The starting design was a 65-residue minibinder directed at Drosophila acylphosphatase-1. None of the binders described here was made or assayed, and all structures and effects on binding are computed predictions.

Target sequence: MATHNVHSCEFEVFGRVQGVNFRRHALRKAKTLGLRGWCMNSSRGTVKGYIEGRPAEMDVMKEWLRTTGSPLSSIEKVEFSSQRERDRYGYANFHIKPDPHENRPVHEGLGSSSSHHDSN

Starting binder: MTVLDKEDELLVKYAMKYYKTKDPKEQKKIAQEFLSELKKLPITGDDIDDNLNGFKILIEKLKAQ

Computed backbone of the complex, before any changes:
Amino acid sequence: MATHNVHSCEFEVFGRVQGVNFRRHALRKAKTLGLRGWCMNSSRGTVKGYIEGRPAEMDVMKEWLRTTGSPLSSIEKVEFSSQRERDRYGYANFHIKPDPHENRPVHEGLGSSSSHHDSN
Amino acid sequence: MTVLDKEDELLVKYAMKYYKTKDPKEQKKIAQEFLSELKKLPITGDDIDDNLNGFKILIEKLKAQ
Repeated sequence: MATHNVHSCEFEVFGRVQGVNFRRHALRKAKTLGLRGWCMNSSRGTVKGYIEGRPAEMDVMKEWLRTTGSPLSSIEKVEFSSQRERDRYGYANFHIKPDPHENRPVHEGLGSSSSHHDSN
Repeated sequence: MTVLDKEDELLVKYAMKYYKTKDPKEQKKIAQEFLSELKKLPITGDDIDDNLNGFKILIEKLKAQ
């Protein structure tokens, strides 16, 4: 019956959170919680996104983003912003947005990292 | 059992093998086998890159113990 009590926010997770399957674990967690929205790798090394859903499940997801993340992640902090109550859902599911690589060529395109991305 | 769980299992298995080996040639072979196993999974090139990075991170963590 509480069809208009959807909570939403944006988030940004700082730390070692790219290249550790963070987005895919976030997707699985969000789907398990029935949350909707999206996440993506940012160009500044963070994972950012948007979540919406029922208050209790939103709280669980926020705690997971703050304290847990993916197994190999190391979360330094998370920022939540644009926290709102909404009349209805804006998304049908939770999905991973493409990396911003669309604006930069992939050096090799054979699935291997270029030496340009390997910092020693 | 999800594909993501399988990736995590492969990661731990091969990182441990790599860490326990001291021969650079065997280490290279182990890394190549890990990549070969990843390519058998229904995952993207970006997912493969993430797992390769995770492999490096896990080995570094094992060395720091």

Helix 1 of the binder lay against target Asn21 and a helical stretch bearing Arg24, His25 and Arg28, and also reached target Leu72. Helix 3 met target Arg16, Arg23, Arg24 and the loop residue Gly19. Binder Asp5, Glu7, Asp47 and Asp50 formed salt bridges with this arginine-rich surface. Each trial was built on and compared with the template, the best design up to that point, initially the starting design.

## Trial 1

Phenylalanine was put in place of Leu4, a helix 1 residue that rested against target Asn21, Arg24 and His25. Upon this substitution, the complex was predicted to form less readily. The ring lay against target Arg24, Leu27 and Arg28. Binder Asn51 gained a hydrogen bond to target Asn21, while binder Thr2 lost its bond to target Arg28. The ring may have been too bulky for leucine's niche.

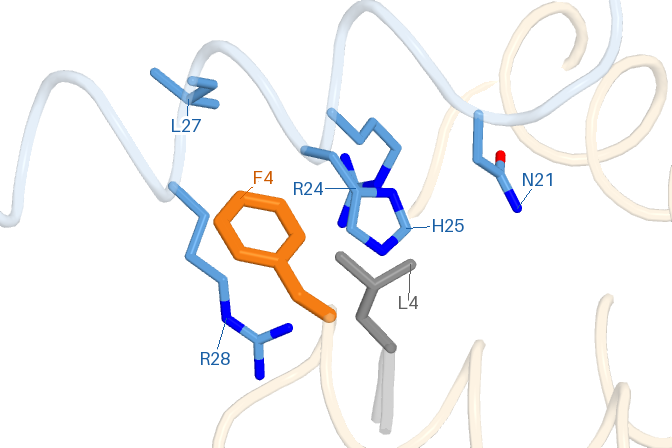
Phenylalanine (orange) in place of Leu4 (gray), with target Asn21, Arg24, His25, Leu27 and Arg28 (blue). The close-ups each come from a single predicted structure, whose polar contacts are dashed; some don't hold up in repeat predictions, and the text doesn't count them.

## Trial 2

Helix 1 received tryptophan in place of Val3, which grazed target Arg24, and histidine in place of Leu4. In the model, the pair appeared to leave the binder worse at binding. No reliable pose emerged, and the two effects could not be separated.

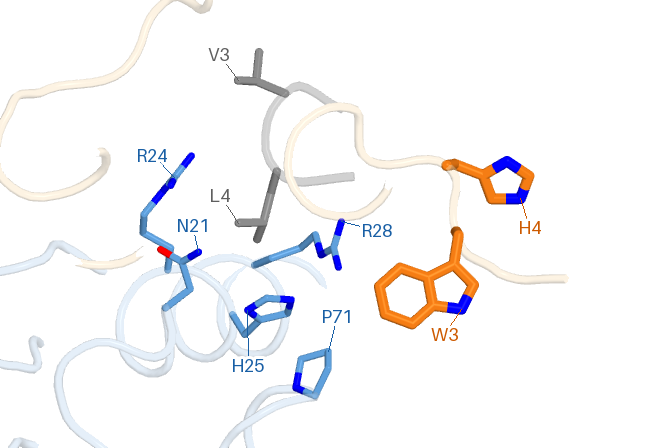
Tryptophan in place of Val3 and histidine in place of Leu4, overlaid on the template pose, with target Asn21, Arg24, His25, Arg28 and Pro71.

## Trial 3

Valine was tried in place of Asp47, which lay against target Arg24 from helix 3 and formed a salt bridge with it. Given valine, the binder was expected to bind less well. Its placement was uncertain, but a wholly nonpolar side chain may have been a poor neighbour for the charged arginine.

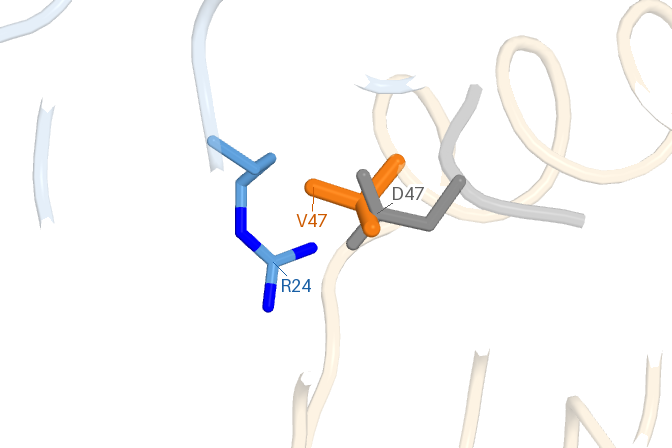
Valine in place of Asp47, with target Arg24.

## Trial 4

Aspartate went in place of Lys61, whose positive charge on helix 3 sat near that of target Arg16. Upon this charge reversal, the modelled complex formed less readily. Charge alone would have suggested the opposite, and there was no dependable pose to explain the result.

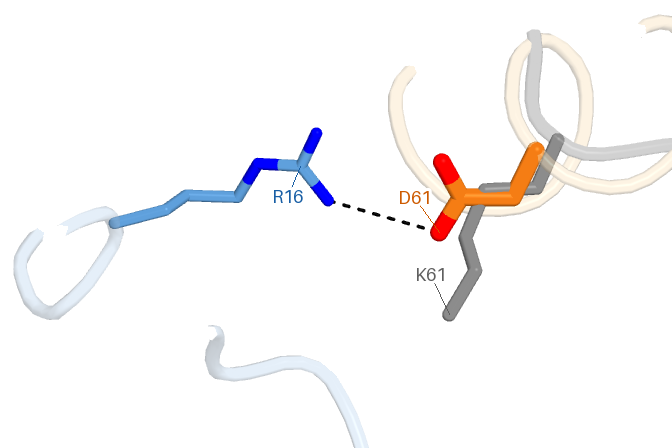
Aspartate in place of Lys61, with target Arg16.

## Trial 5

Threonine was put in place of Asp47, a salt-bridge partner of target Arg24. In the model, this left binding about the same, and the template kept aspartate. Threonine only brushed target Asn21 and Arg24. The salt bridge thus seemed dispensable, and since threonine resembles valine in shape but carries a hydroxyl, polarity may have been what mattered.

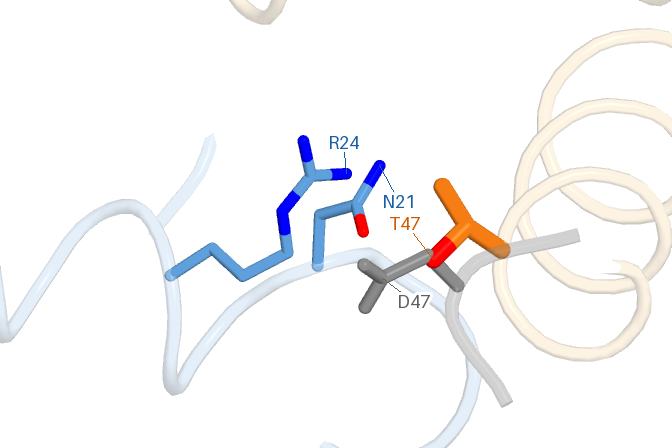
Threonine in place of Asp47, with target Asn21 and Arg24.

## Trial 6

This trial combined glutamate in place of Asp5, which bridged from helix 1 to target Arg28, with glutamine in place of Asn51, which skimmed target Asn21 and Arg24 from helix 3. With both, the binder was expected to bind less well. Glu5 kept the salt bridge and packed against Arg28, while Gln51 remained marginal. The pose shifted, and binder Ile57 came against target Leu72. The longer side chains may have displaced the binder, but the contacts did not explain the loss.

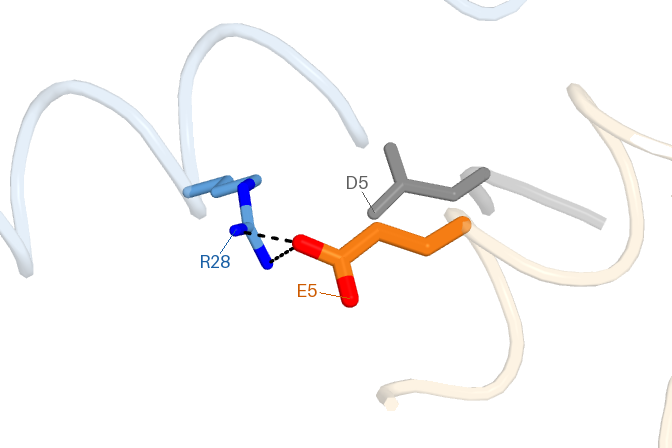
Glutamate in place of Asp5, with target Arg28.

## Trial 7

Tyrosine was tried in place of Asn53, a helix 3 residue that sat against target Gly19 and hydrogen-bonded to its backbone. Upon substitution, the complex was predicted to form less readily. The pose was unresolved; a large ring probably could not reproduce the small amide's close approach to the loop.

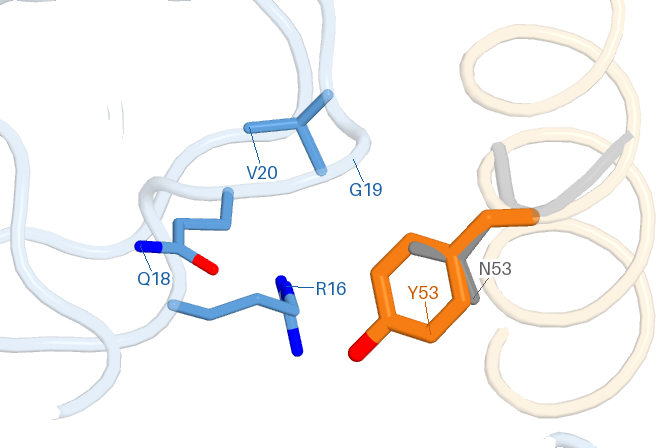
Tyrosine in place of Asn53, overlaid on the template pose, with target Arg16, Gln18, Gly19 and Val20.

## Trial 8

Arginine in place of Leu4, beside target Arg24 and His25, was paired with glutamine in place of Lys56, a helix 3 residue without consistent target contact. In the model, the binder appeared far worse at binding and could not be placed reliably. Repulsion from the target's arginines was plausible, although neither substitution was tried alone.

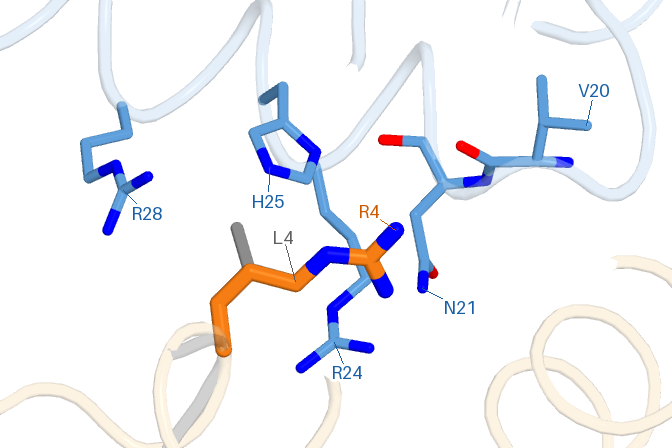
Arginine in place of Leu4, overlaid on the template pose, with target Asn21, Arg24, His25 and Arg28.

## Trial 9

Tyrosine went in place of Leu4, in the niche formed by target Asn21, Arg24 and His25. Given tyrosine, the binder was expected to bind less well. No clear pose resulted, but as with phenylalanine, an aromatic ring seemed a poorer fit than leucine.

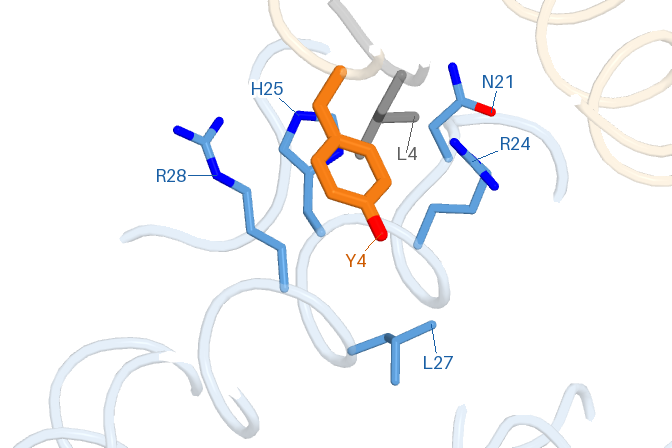
Tyrosine in place of Leu4, with target Asn21, Arg24, His25, Leu27 and Arg28.

## Trial 10

Histidine in place of Leu4 was combined with phenylalanine in place of Ile57, which leaned on target Arg16 from helix 3. Upon these substitutions, the modelled complex formed far less readily. Its geometry was uncertain. Rings may have disturbed packing on both helices, though their separate contributions were unknown.

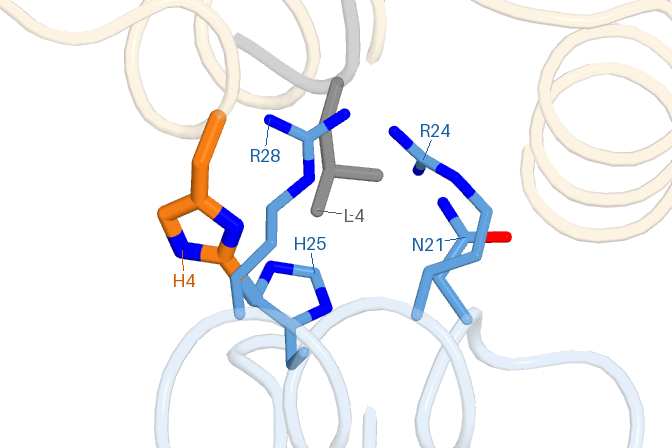
Histidine in place of Leu4, with target Asn21, Arg24, His25 and Arg28.

## Trial 11

Tyrosine was put in place of Ile43, a binder loop residue in faint contact with target Arg24. In the model, this appeared to weaken binding. Tyr43 made no lasting target contact, although binder Asp46 gained a salt bridge to target Arg23 and binder Asn51 a hydrogen bond to target Asn21. These contacts did not account for the decline.

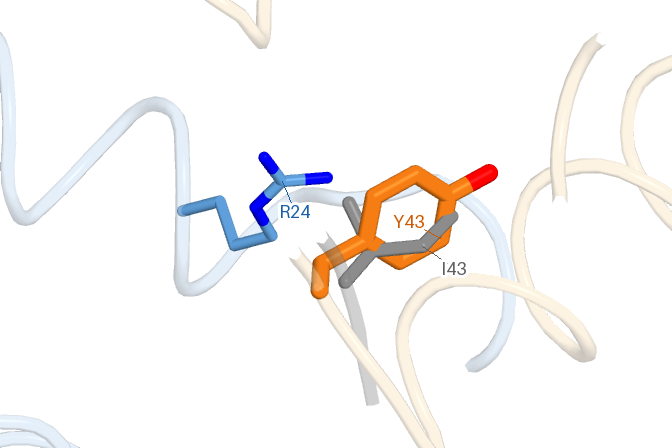
Tyrosine in place of Ile43, with target Arg24.

## Trial 12

Glutamate was introduced in place of both Leu4 and Asp50; the latter, on helix 3, lay against target Gly19 and formed a salt bridge with Arg23. With this pair, the binder was expected to bind far less well. No trustworthy pose was obtained. Added negative charge apparently could not make up for an altered fit at one or both sites.

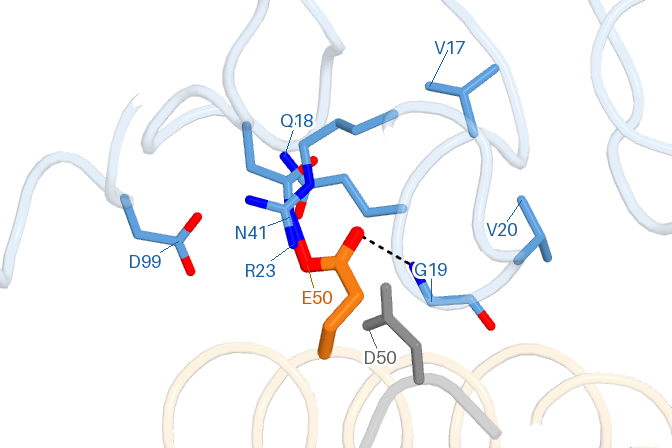
Glutamate in place of Asp50, with target residues including Gly19, Arg23, Asn41 and Asp99.

## Trial 13

Serine was tried in place of Leu4, facing target Asn21, Arg24 and His25. Upon this substitution, the complex was predicted to form far less readily. New contacts could not be assigned, but the small polar side chain probably left leucine's space unfilled, a costlier change than adding aromatic bulk.

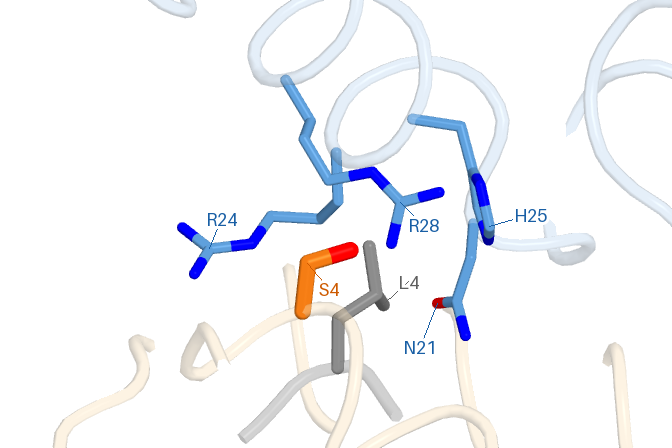
Serine in place of Leu4, with target Asn21, Arg24, His25 and Arg28.

## Trial 14

Tyrosine went in place of Leu11, the helix 1 residue resting on target Leu72. In the model, the binder appeared far worse at binding. It had no well-defined pose; the larger, hydroxyl-bearing ring may have crowded a nonpolar contact between leucines.

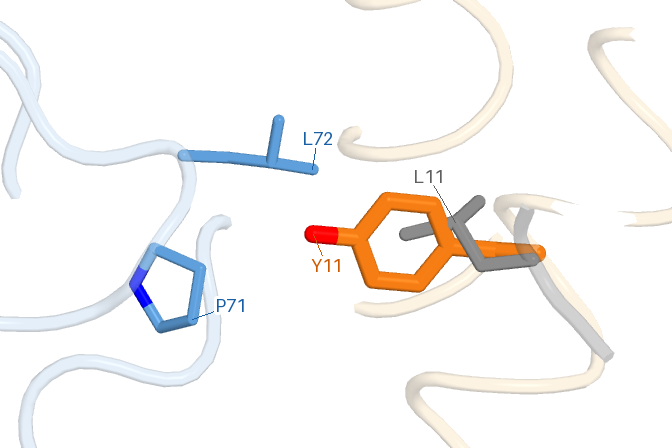
Tyrosine in place of Leu11, overlaid on the template pose, with target Pro71 and Leu72.

## Trial 15

Threonine was put in place of Ile57, which packed against target Arg16. Given threonine, the binder was expected to bind much less well. The pose was doubtful, but the shorter, more polar side chain presumably offered less surface to the arginine's hydrocarbon stem.

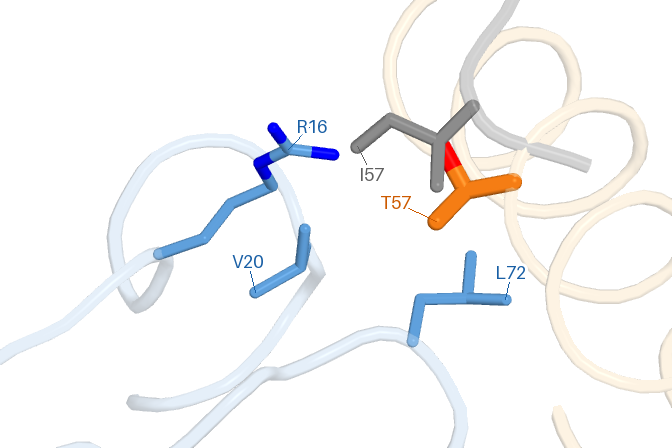
Threonine in place of Ile57, with target Arg16, Val20 and Leu72.

## Trial 16

Serine went in place of Thr2, a loop residue hydrogen-bonded to target Arg28, and glutamate in place of Asp46, which sat on helix 3 near the similarly charged target Asp99. Upon these substitutions, the complex was predicted to form more readily, and both entered the template. Ser2 kept the hydrogen bond, and Glu46 formed a salt bridge with target Arg23. Glutamate's longer reach may have helped, but its effect was not isolated from that of serine.

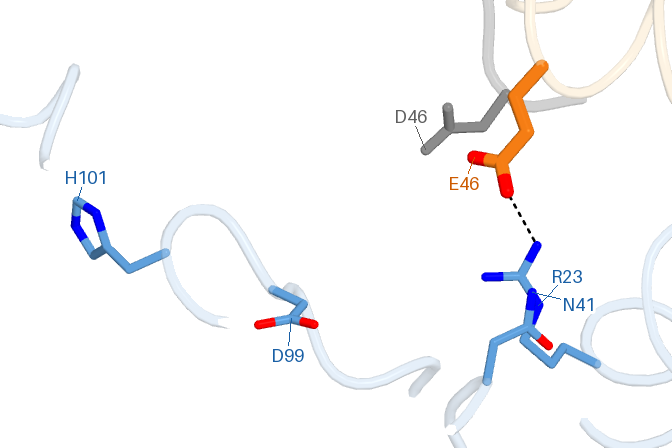
Glutamate in place of Asp46, with target Arg23, Asn41, Asp99 and His101.

## Trial 17

Methionine was tried in place of Gly54, which scarcely reached target Leu72 from helix 3. In the model, this appeared to leave the binder far better at binding, and the substitution was retained. Met54 packed against target Val20, Asn21 and Leu72. Binder Lys61 also came against Leu72, while binder Leu11 lost that contact. The flexible nonpolar side chain probably filled space that glycine had left between the target's loops.

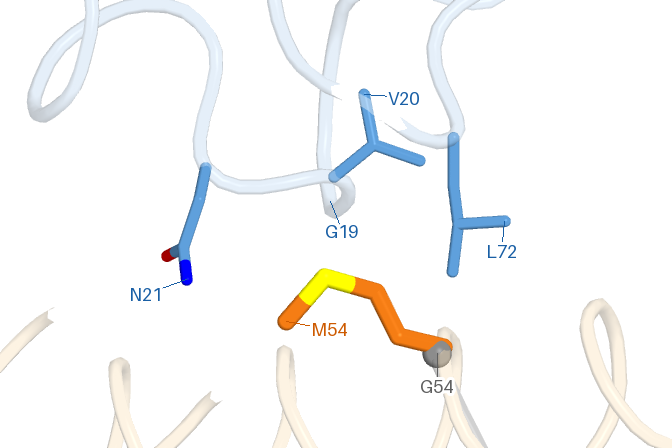
Methionine in place of Gly54, with the previous binder overlaid on the new pose and target Gly19, Val20, Asn21 and Leu72 shown.

## Final design and target preferences

The best design carried serine in place of Thr2, glutamate in place of Asp46 and methionine in place of Gly54. It was predicted to bind far better than the starting design, with a confidently modelled interface.

Final binder: MSVLDKEDELLVKYAMKYYKTKDPKEQKKIAQEFLSELKKLPITGEDIDDNLNMFKILIEKLKAQ

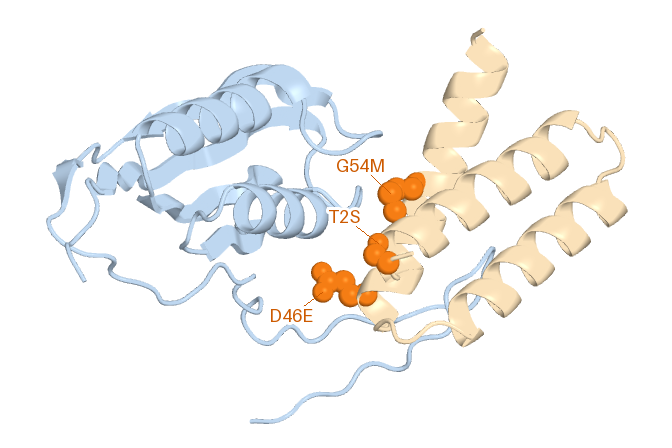
The final complex, with the target pale blue, the binder pale orange and the side chains that differ from the start as orange spheres.

The predictions favored aliphatic side chains at the binder's packing positions: leucine at 4 against target Arg24 and His25, methionine at 54 against target Val20, Asn21 and Leu72, and isoleucine at 57 against target Arg16. Binder Leu58 and Lys61 added further packing on target Leu72.

Around these, the favored design placed acidic residues against the target's arginines, with Asp5 on Arg28, Glu7 and Asp47 on Arg24, and Glu46 on Arg23, although position 47 also accepted threonine. Small polar residues supplied hydrogen bonds, Ser2 to target Arg28 and Asn53 to the backbone of target Gly19.

The predictions disfavored aromatic rings or serine at binder position 4, tyrosine at 11, 43 or 53, valine at 47, threonine at 57 and aspartate at 61. Even on this basic surface, they suggested that a close nonpolar fit offered more than extra negative charge.